The target is the large ribosomal subunit protein bL17 from the Cyanobacteriota/Melainabacteria group.

Target sequence: MRHRKGNAKLSKPTDQRLAMLRSIVRSLFIYGHVNVTVTRAKEARRMAEKLITCAKTNDLFSRRKVESVLHDQAVVTNIFKSFPERFEGRAGGYTRIIKIGRRRGDAALLARLELV

Starting minibinder: HIMNRDEVRAEIARLLREILRDMGEPPPSEEFVDEVLAFAIVFAPPGGSEEGTRAAVREFMDFVAEVLRDQ

In silico complex, binder last:
Amino acid sequence: MRHRKGNAKLSKPTDQRLAMLRSIVRSLFIYGHVNVTVTRAKEARRMAEKLITCAKTNDLFSRRKVESVLHDQAVVTNIFKSFPERFEGRAGGYTRIIKIGRRRGDAALLARLELV
Amino acid sequence: HIMNRDEVRAEIARLLREILRDMGEPPPSEEFVDEVLAFAIVFAPPGGSEEGTRAAVREFMDFVAEVLRDQ
């Protein structure tokens, strides 16, 4: 029996999908922007804005919560130093999503997620 | 009654098992449950009434389901 060839795309293992979201958020905080699909940008924005609110609180308890999510003390140190001042006087809307077109081949909607 | 960390973790494990079952995936590892709990503490900090905490946990787990299904 002839095997039918398909364009099966292997999904990321389910237990690694939150790790991928964490990596996207770390990249956003390190570089100030990241290019991902629109869907992933919306997911990462929800996480990033909660983490920025924690950084603005700027106390030890908030720092420990953020460390437990990001798993990167250097990134956490940098955002706790810079984000309280950067986002001072702003009550949300710390990021923006800019649609940048479709990925070649599979037509996925791409976006730039960036810090404001 | 105010839910403690172990009670929140148990609720997360229960909901996560349901989500993965509905997706046709194996049940979550203990490590995966603990990772989801770390996220939950940021999104839905414990405290207040049991009813309020359960509602916040469910709202967060709806977000988790969205994330897990979008891959």

All structures and outcomes here come from computer predictions, with nothing measured in the lab.

Round 1 made the edit F63W in the binder's third helix, and the predicted effect was positive. Phenylalanine had rested against the target's L21, E43 and R46. Tryptophan kept L21 and R46, reached M47 and hydrogen-bonded to the backbone of E43, so its larger ring and NH donor plausibly suited this partly greasy, partly polar patch. Elsewhere, binder E59 gained a salt bridge to target R46, and binder E25 lost its hydrogen bond to target T14. This became the working design.

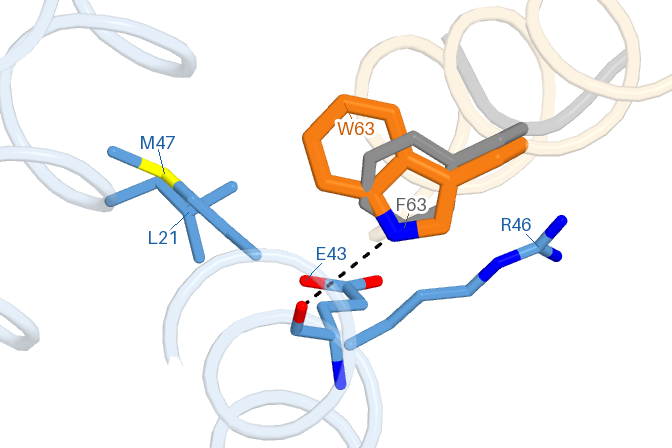
F63W beside target L21, E43, R46 and M47, with the old side chain in gray, the new one in orange and target residues in blue. Dashes in these pictures mark polar contacts in a single prediction; a bond that most other predictions lack is treated as absent in the text.

In round 2, F43L in the second helix was predicted to be harmless. The ring had covered the target's R46, M47 and K50, whereas leucine reached only K50. Apparently a smaller hydrophobic side chain could do the job here, but with no gain the working design kept phenylalanine.

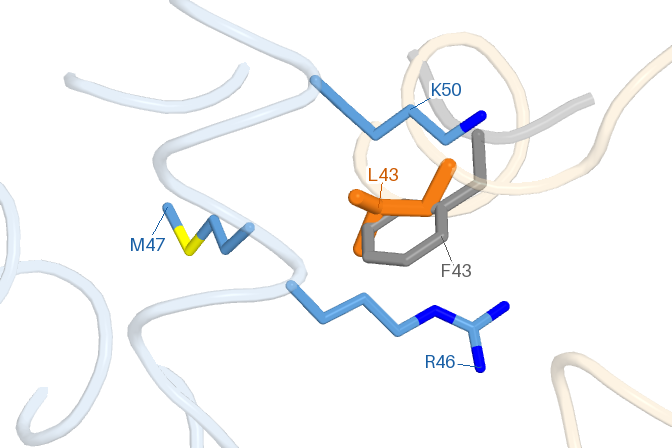
F43L with target R46, M47 and K50.

Round 3 paired L20N with E59T, which was predicted to weaken binding greatly. Leucine in the first helix had packed against target T14, which asparagine only grazed. Threonine in the third helix lost the glutamate's salt bridge to target R46 and found no stable partner. Either loss could have mattered, and a polar residue at 20 may also have disturbed the binder's own packing. Both edits were dropped.

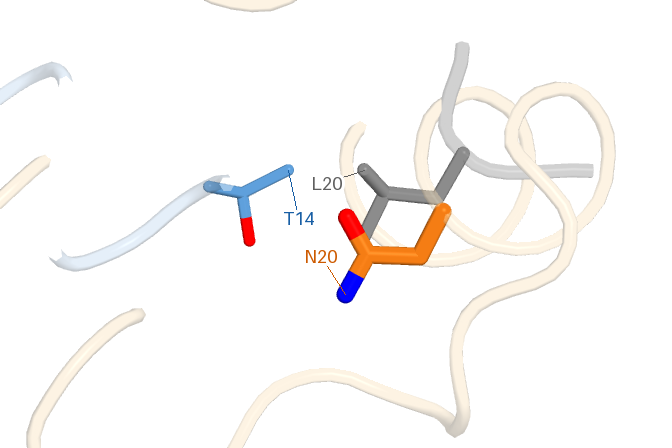
L20N next to target T14.

W63Q, in round 4, left the binder far less likely to bind, by the model. Tryptophan's contacts with the target's L21, E43, R46 and M47 gave way to a complex that could not be placed reliably. Glutamine can also donate a hydrogen bond, but it has no broad nonpolar face, which suggests that the aromatic surface was what this site needed. Tryptophan stayed.

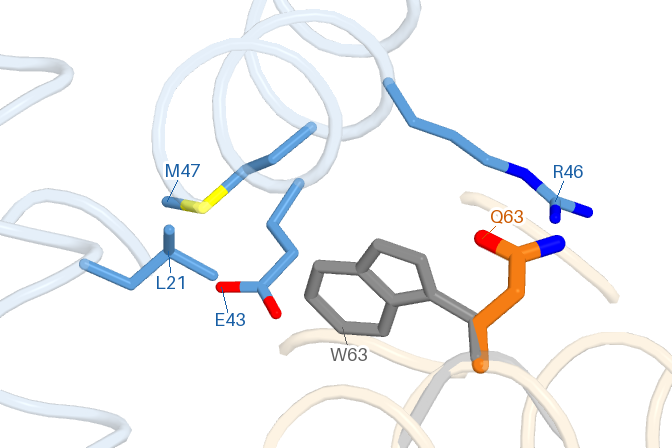
W63Q laid onto the earlier design's pose, with target L21, E43, R46 and M47.

Round 5 brought E35D and F43W, both in the second helix, and together they were predicted to strengthen binding. Aspartate preserved the salt bridge to target R22 and also settled against L18. Tryptophan covered the same target residues as phenylalanine had, R46, M47 and K50, perhaps offering more surface to methionine and the nonpolar stems of the basic side chains. Binder D70 also gained a backbone hydrogen bond to target R40. Neither edit was tried alone, so the credit belonged to the pair, and both joined the working design.

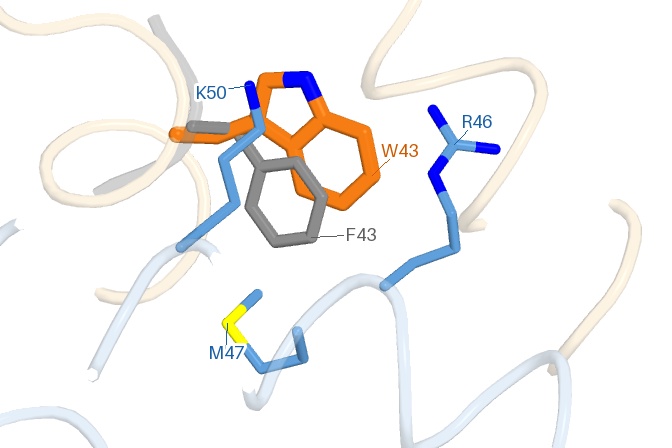
F43W against target R46, M47 and K50.

For round 6 the edit was E25Q, and its predicted effect was neutral. This loop glutamate had only brushed the target's S11 and T14, and glutamine similarly brushed P13 and T14. The charge seemed to contribute little at such a loose contact, and the working design was unchanged.

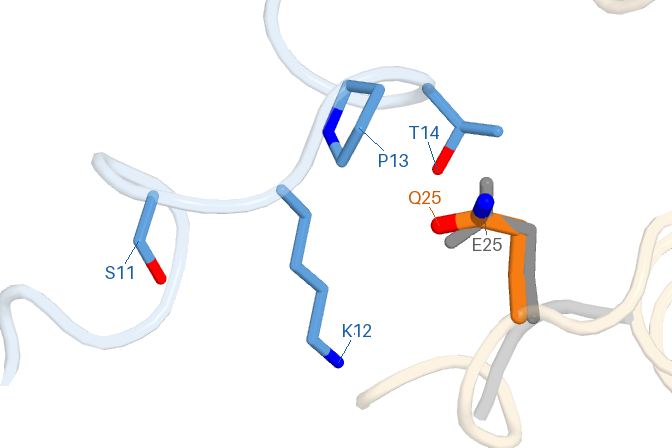
E25Q near target S11, K12, P13 and T14.

Round 7 combined A38L, F39A and D70R, with a strongly negative predicted effect. In the second helix, A38 had sat against target S68, and F39 against target L18, R22, M47 and V69. Near the binder's end, D70 had touched the target's R17, T39, R40 and E43, including a salt bridge with R40. The variant had no dependable pose. Crowding at 38, losing a central ring at 39 and putting a positive charge beside target arginines were all possible causes. None of the edits was kept.

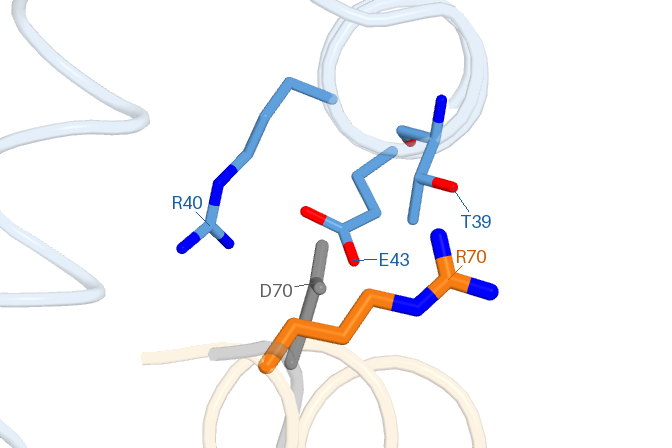
D70R laid onto the earlier design's pose, with target T39, R40 and E43.

The edits of round 8, A38F, I41L and E66I, were predicted to be very harmful. Beforehand, A38 had contacted target S68, I41 had lain along target K65, and E66 in the third helix had hardly reached target E43. Again the model could not settle on a complex, and the set was discarded. This round and the previous one both enlarged A38, hinting at little room against S68, though the accompanying edits left that unproven.

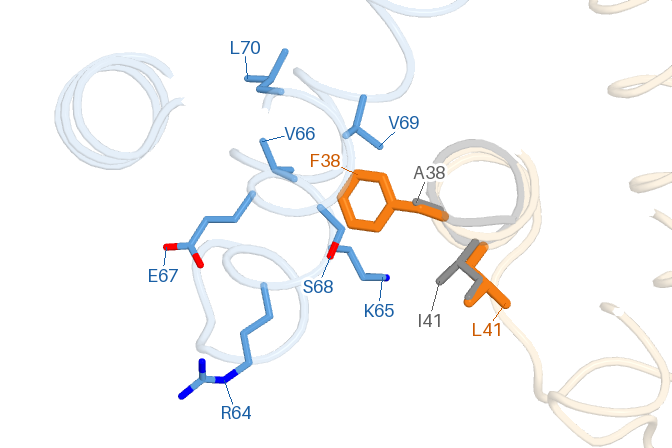
A38F and I41L laid onto the earlier design's pose, with the target stretch from R64 to L70.

Round 9 tried W63F with D70H, and the binder became less likely to bind, by the model. Phenylalanine returned to the target's L21, E43 and R46, giving up M47 and the backbone hydrogen bond. Histidine replaced the like-charge approach to target E43 with a hydrogen bond, but lost aspartate's contacts with R40, including the salt bridge. Binder F32 also slipped off target T14. Undoing round 1 might have explained the decline, as might losing the acid, and the working design kept W63 and D70.

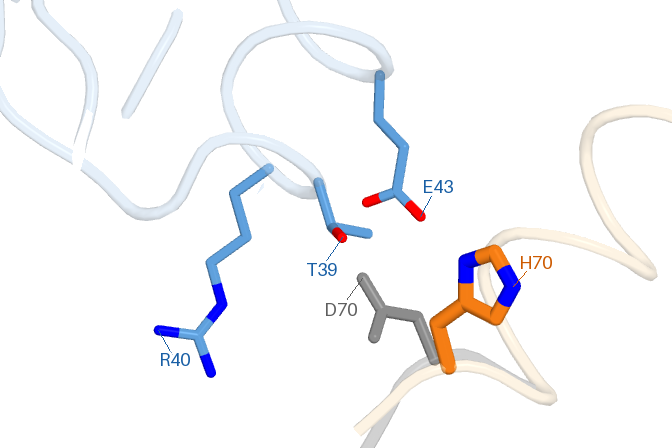
D70H with target T39, R40 and E43.

Round 10 introduced E66Y and Q71Y, and the predicted effect was negative. Y66 packed against target E43, which the glutamate had scarcely touched. At the terminus, Y71 lay against target R17 and R40 in place of glutamine's hydrogen bond to R17. Meanwhile, binder W63 lost its hydrogen bond to the E43 backbone, among other losses. The added rings may have shifted the existing fit, and neither was carried forward.

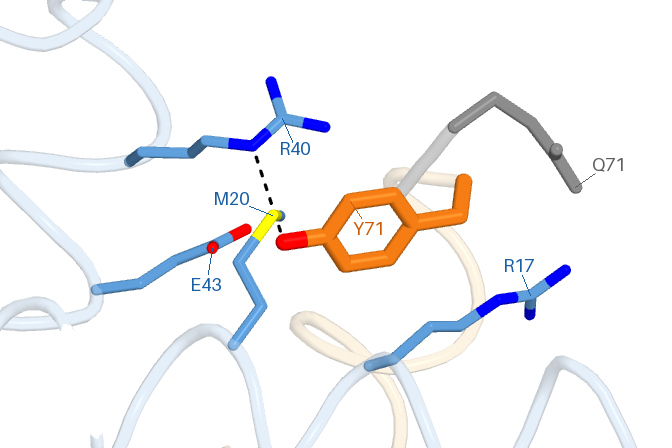
Q71Y among target R17, M20, R40 and E43.

E25A, in round 11, was predicted to leave binding about the same. Alanine gave up the faint contacts with target S11 and T14, reinforcing the impression that this loop side chain mattered little. Hydrogen bonds from binder D70 to target R40 and from binder Q71 to target R17 also vanished without evident cost. The working design retained E25.

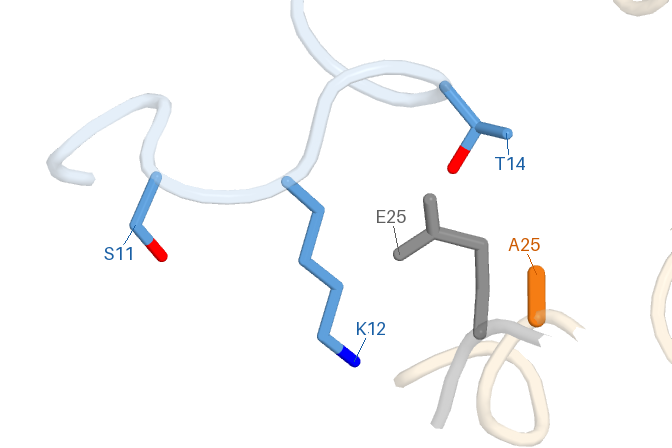
E25A near target S11, K12 and T14.

In round 12, F32G and F39M together were predicted to weaken binding. F32, in the second helix, had covered the target's T14, D15 and L18, and glycine held none of them. Methionine at 39 still reached target L18, M47 and V69 but lost R22. Removing a whole ring, and placing flexible glycine in a helix, seemed a likely cost, although methionine could have contributed. Both phenylalanines stayed.

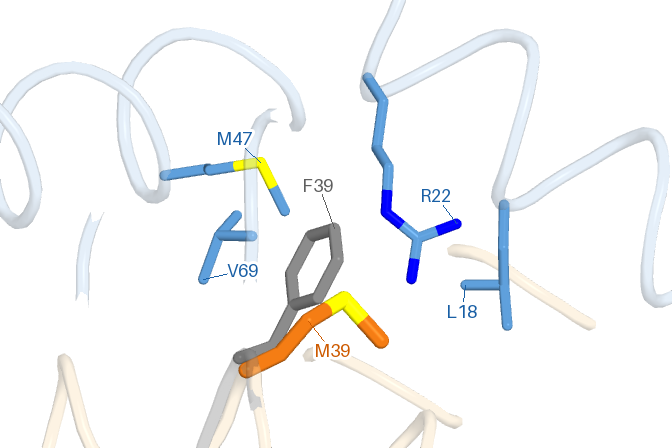
F39M with target L18, R22, M47 and V69.

Round 13 tested L20M, which the model predicted to be harmless. Methionine packed against target T14 just as leucine had, consistent with either hydrophobic side chain serving here. Binder D35 lost its touch on target L18, and binder D70 its backbone bond to target R40, so those contacts looked dispensable. Leucine remained in the working design.

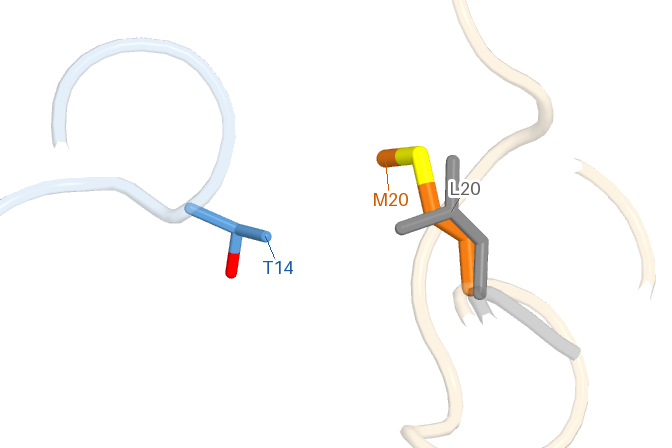
L20M next to target T14.

Round 14 grouped E25I, F32Y and E66R, a set predicted to be harmful. Isoleucine turned a faint loop contact into packing on target S11. Tyrosine kept the ring's contacts with target T14, D15 and L18 and added a hydrogen bond to the T14 backbone. Arginine at 66, where glutamate had made little contact, put a positive charge close to target R46. That repulsion could have outweighed the new contacts, but it was not tested separately. All three were dropped.

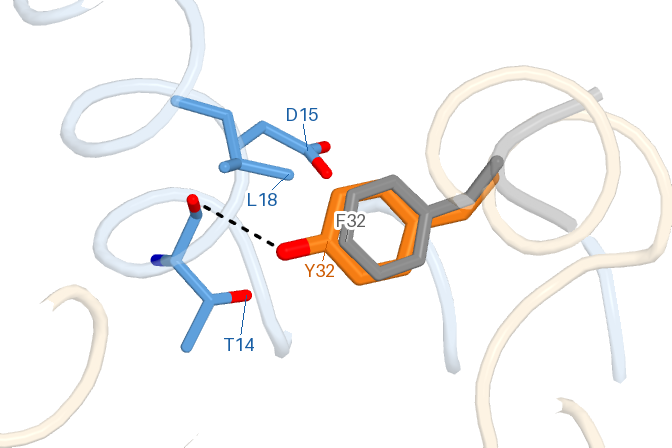
F32Y against target T14, D15 and L18.

Round 15 made P45N, W63F and V64L, and the combination was predicted to be helpful. In the loop after the second helix, asparagine hydrogen-bonded to target K65, which proline had only skimmed. F63 packed on target L21, E43 and R46, without tryptophan's M47 contact or hydrogen bond. Its neighbor L64 just reached target L18, where valine had made no lasting contact. The second helix also adjusted: binder F39 gained target L21, and binder V42 gained target M47 while losing V69.

Since tryptophan had beaten phenylalanine in round 1, the best ring at 63 may depend on its surroundings, or the other two edits may have more than paid for its loss. All three entered the working design.

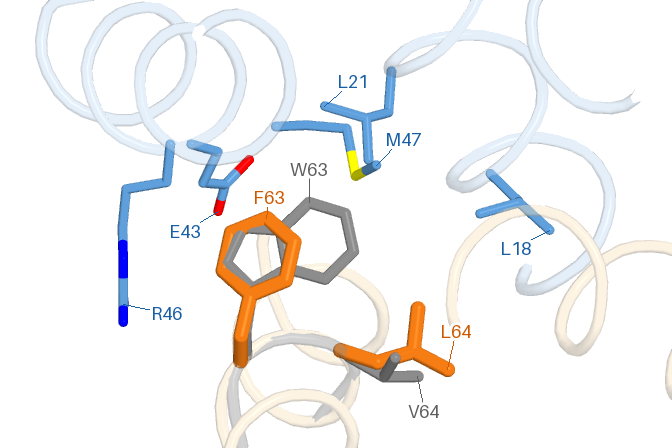
W63F and V64L with target L18, L21, E43, R46 and M47.

With L68F and Q71A in round 16, the predicted effect was negative. L68, in the third helix, had packed on target T14 and made a backbone hydrogen bond to R17. Phenylalanine instead lay among the target's R17, M20, L21, I24, R40 and E43, while alanine lost Q71's backbone bond to R40. Binder F63 came away from target L21, and binder N45 from target K65. The new ring seemed to win its broad contact by displacing established ones, though Q71A may have shared the blame. The pair was not kept.

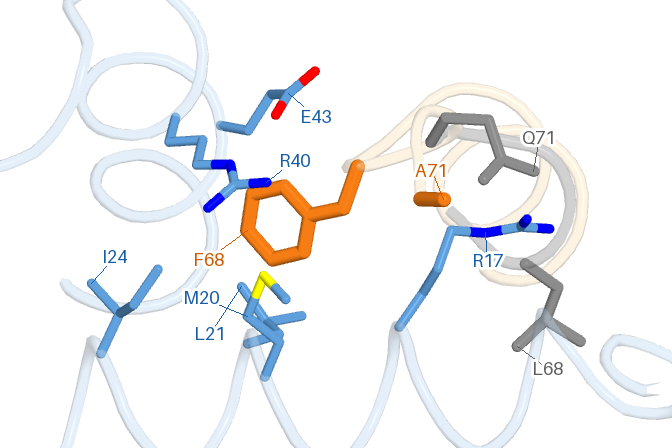
L68F and Q71A, with the old binder laid onto the new pose, among target R17, M20, L21, I24, R40 and E43.

Round 17 combined A38N, V67E and Q71H, making the binder much less likely to bind, by the model. Asparagine still touched target S68. V67, in the third helix, had packed on target E43; glutamate there gained a salt bridge to R17 but placed its negative charge beside E43. Histidine lost the terminal bond to target R40 and only grazed R17. The binder's N45 and F63 again lost target K65 and L21, respectively. Charge repulsion and a larger residue at 38 were both plausible causes, and the edits were discarded.

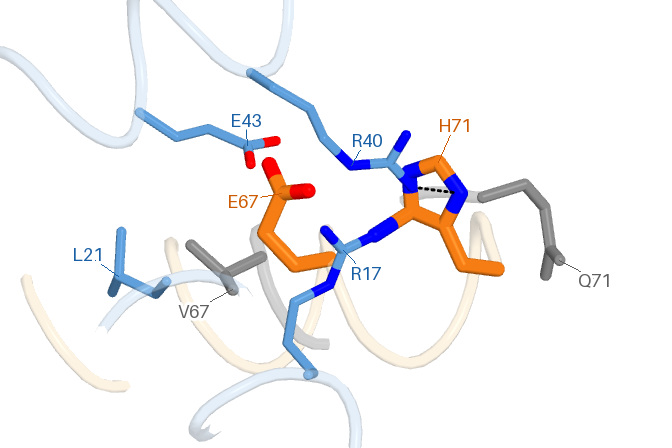
V67E and Q71H with target R17, L21, R40 and E43.

The best design overall was the one from round 15, predicted to bind far better than the start. It carried E35D, F43W, P45N and V64L, with position 63 back at its original phenylalanine.

Final sequence: HIMNRDEVRAEIARLLREILRDMGEPPPSEEFVDDVLAFAIVWANPGGSEEGTRAAVREFMDFLAEVLRDQ

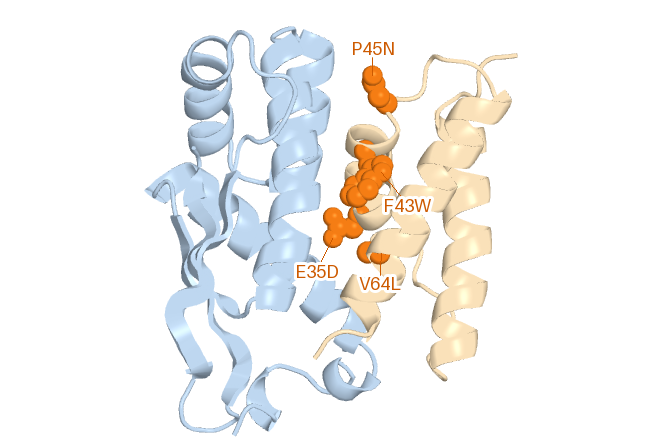
The whole final complex, with the target in pale blue, the binder in pale orange and side chains that differ from the start as orange spheres.

For this target, the predictions favor a largely hydrophobic face built from the binder's second and third helices. The clearest preference was for an aromatic ring at binder position 63, either phenylalanine or tryptophan, against target L21, E43 and R46. The best design also had binder F32 over target T14, D15 and L18, binder F39 and V42 around target M47, and binder W43 along target R46, M47 and K50, although leucine was tolerated at 43. On the binder, small A38 and nonpolar L20, I41, V67 and L68 completed the arrangement.

Around that face, the favored polar contacts were an acid at binder 35 for target R22 and asparagine at binder 45 for target K65. Keeping binder E59 and D70 looked prudent, while position 25 accepted glutamine or alanine. The predictions argue against glutamine at 63 and, less firmly because those edits came in groups, against stripping the rings from 32 and 39, enlarging 38, adding rings near the C-terminus, or introducing new like charges beside target E43 and R46. Extra contacts at one position often came with lost contacts elsewhere, and were no guarantee of stronger predicted binding.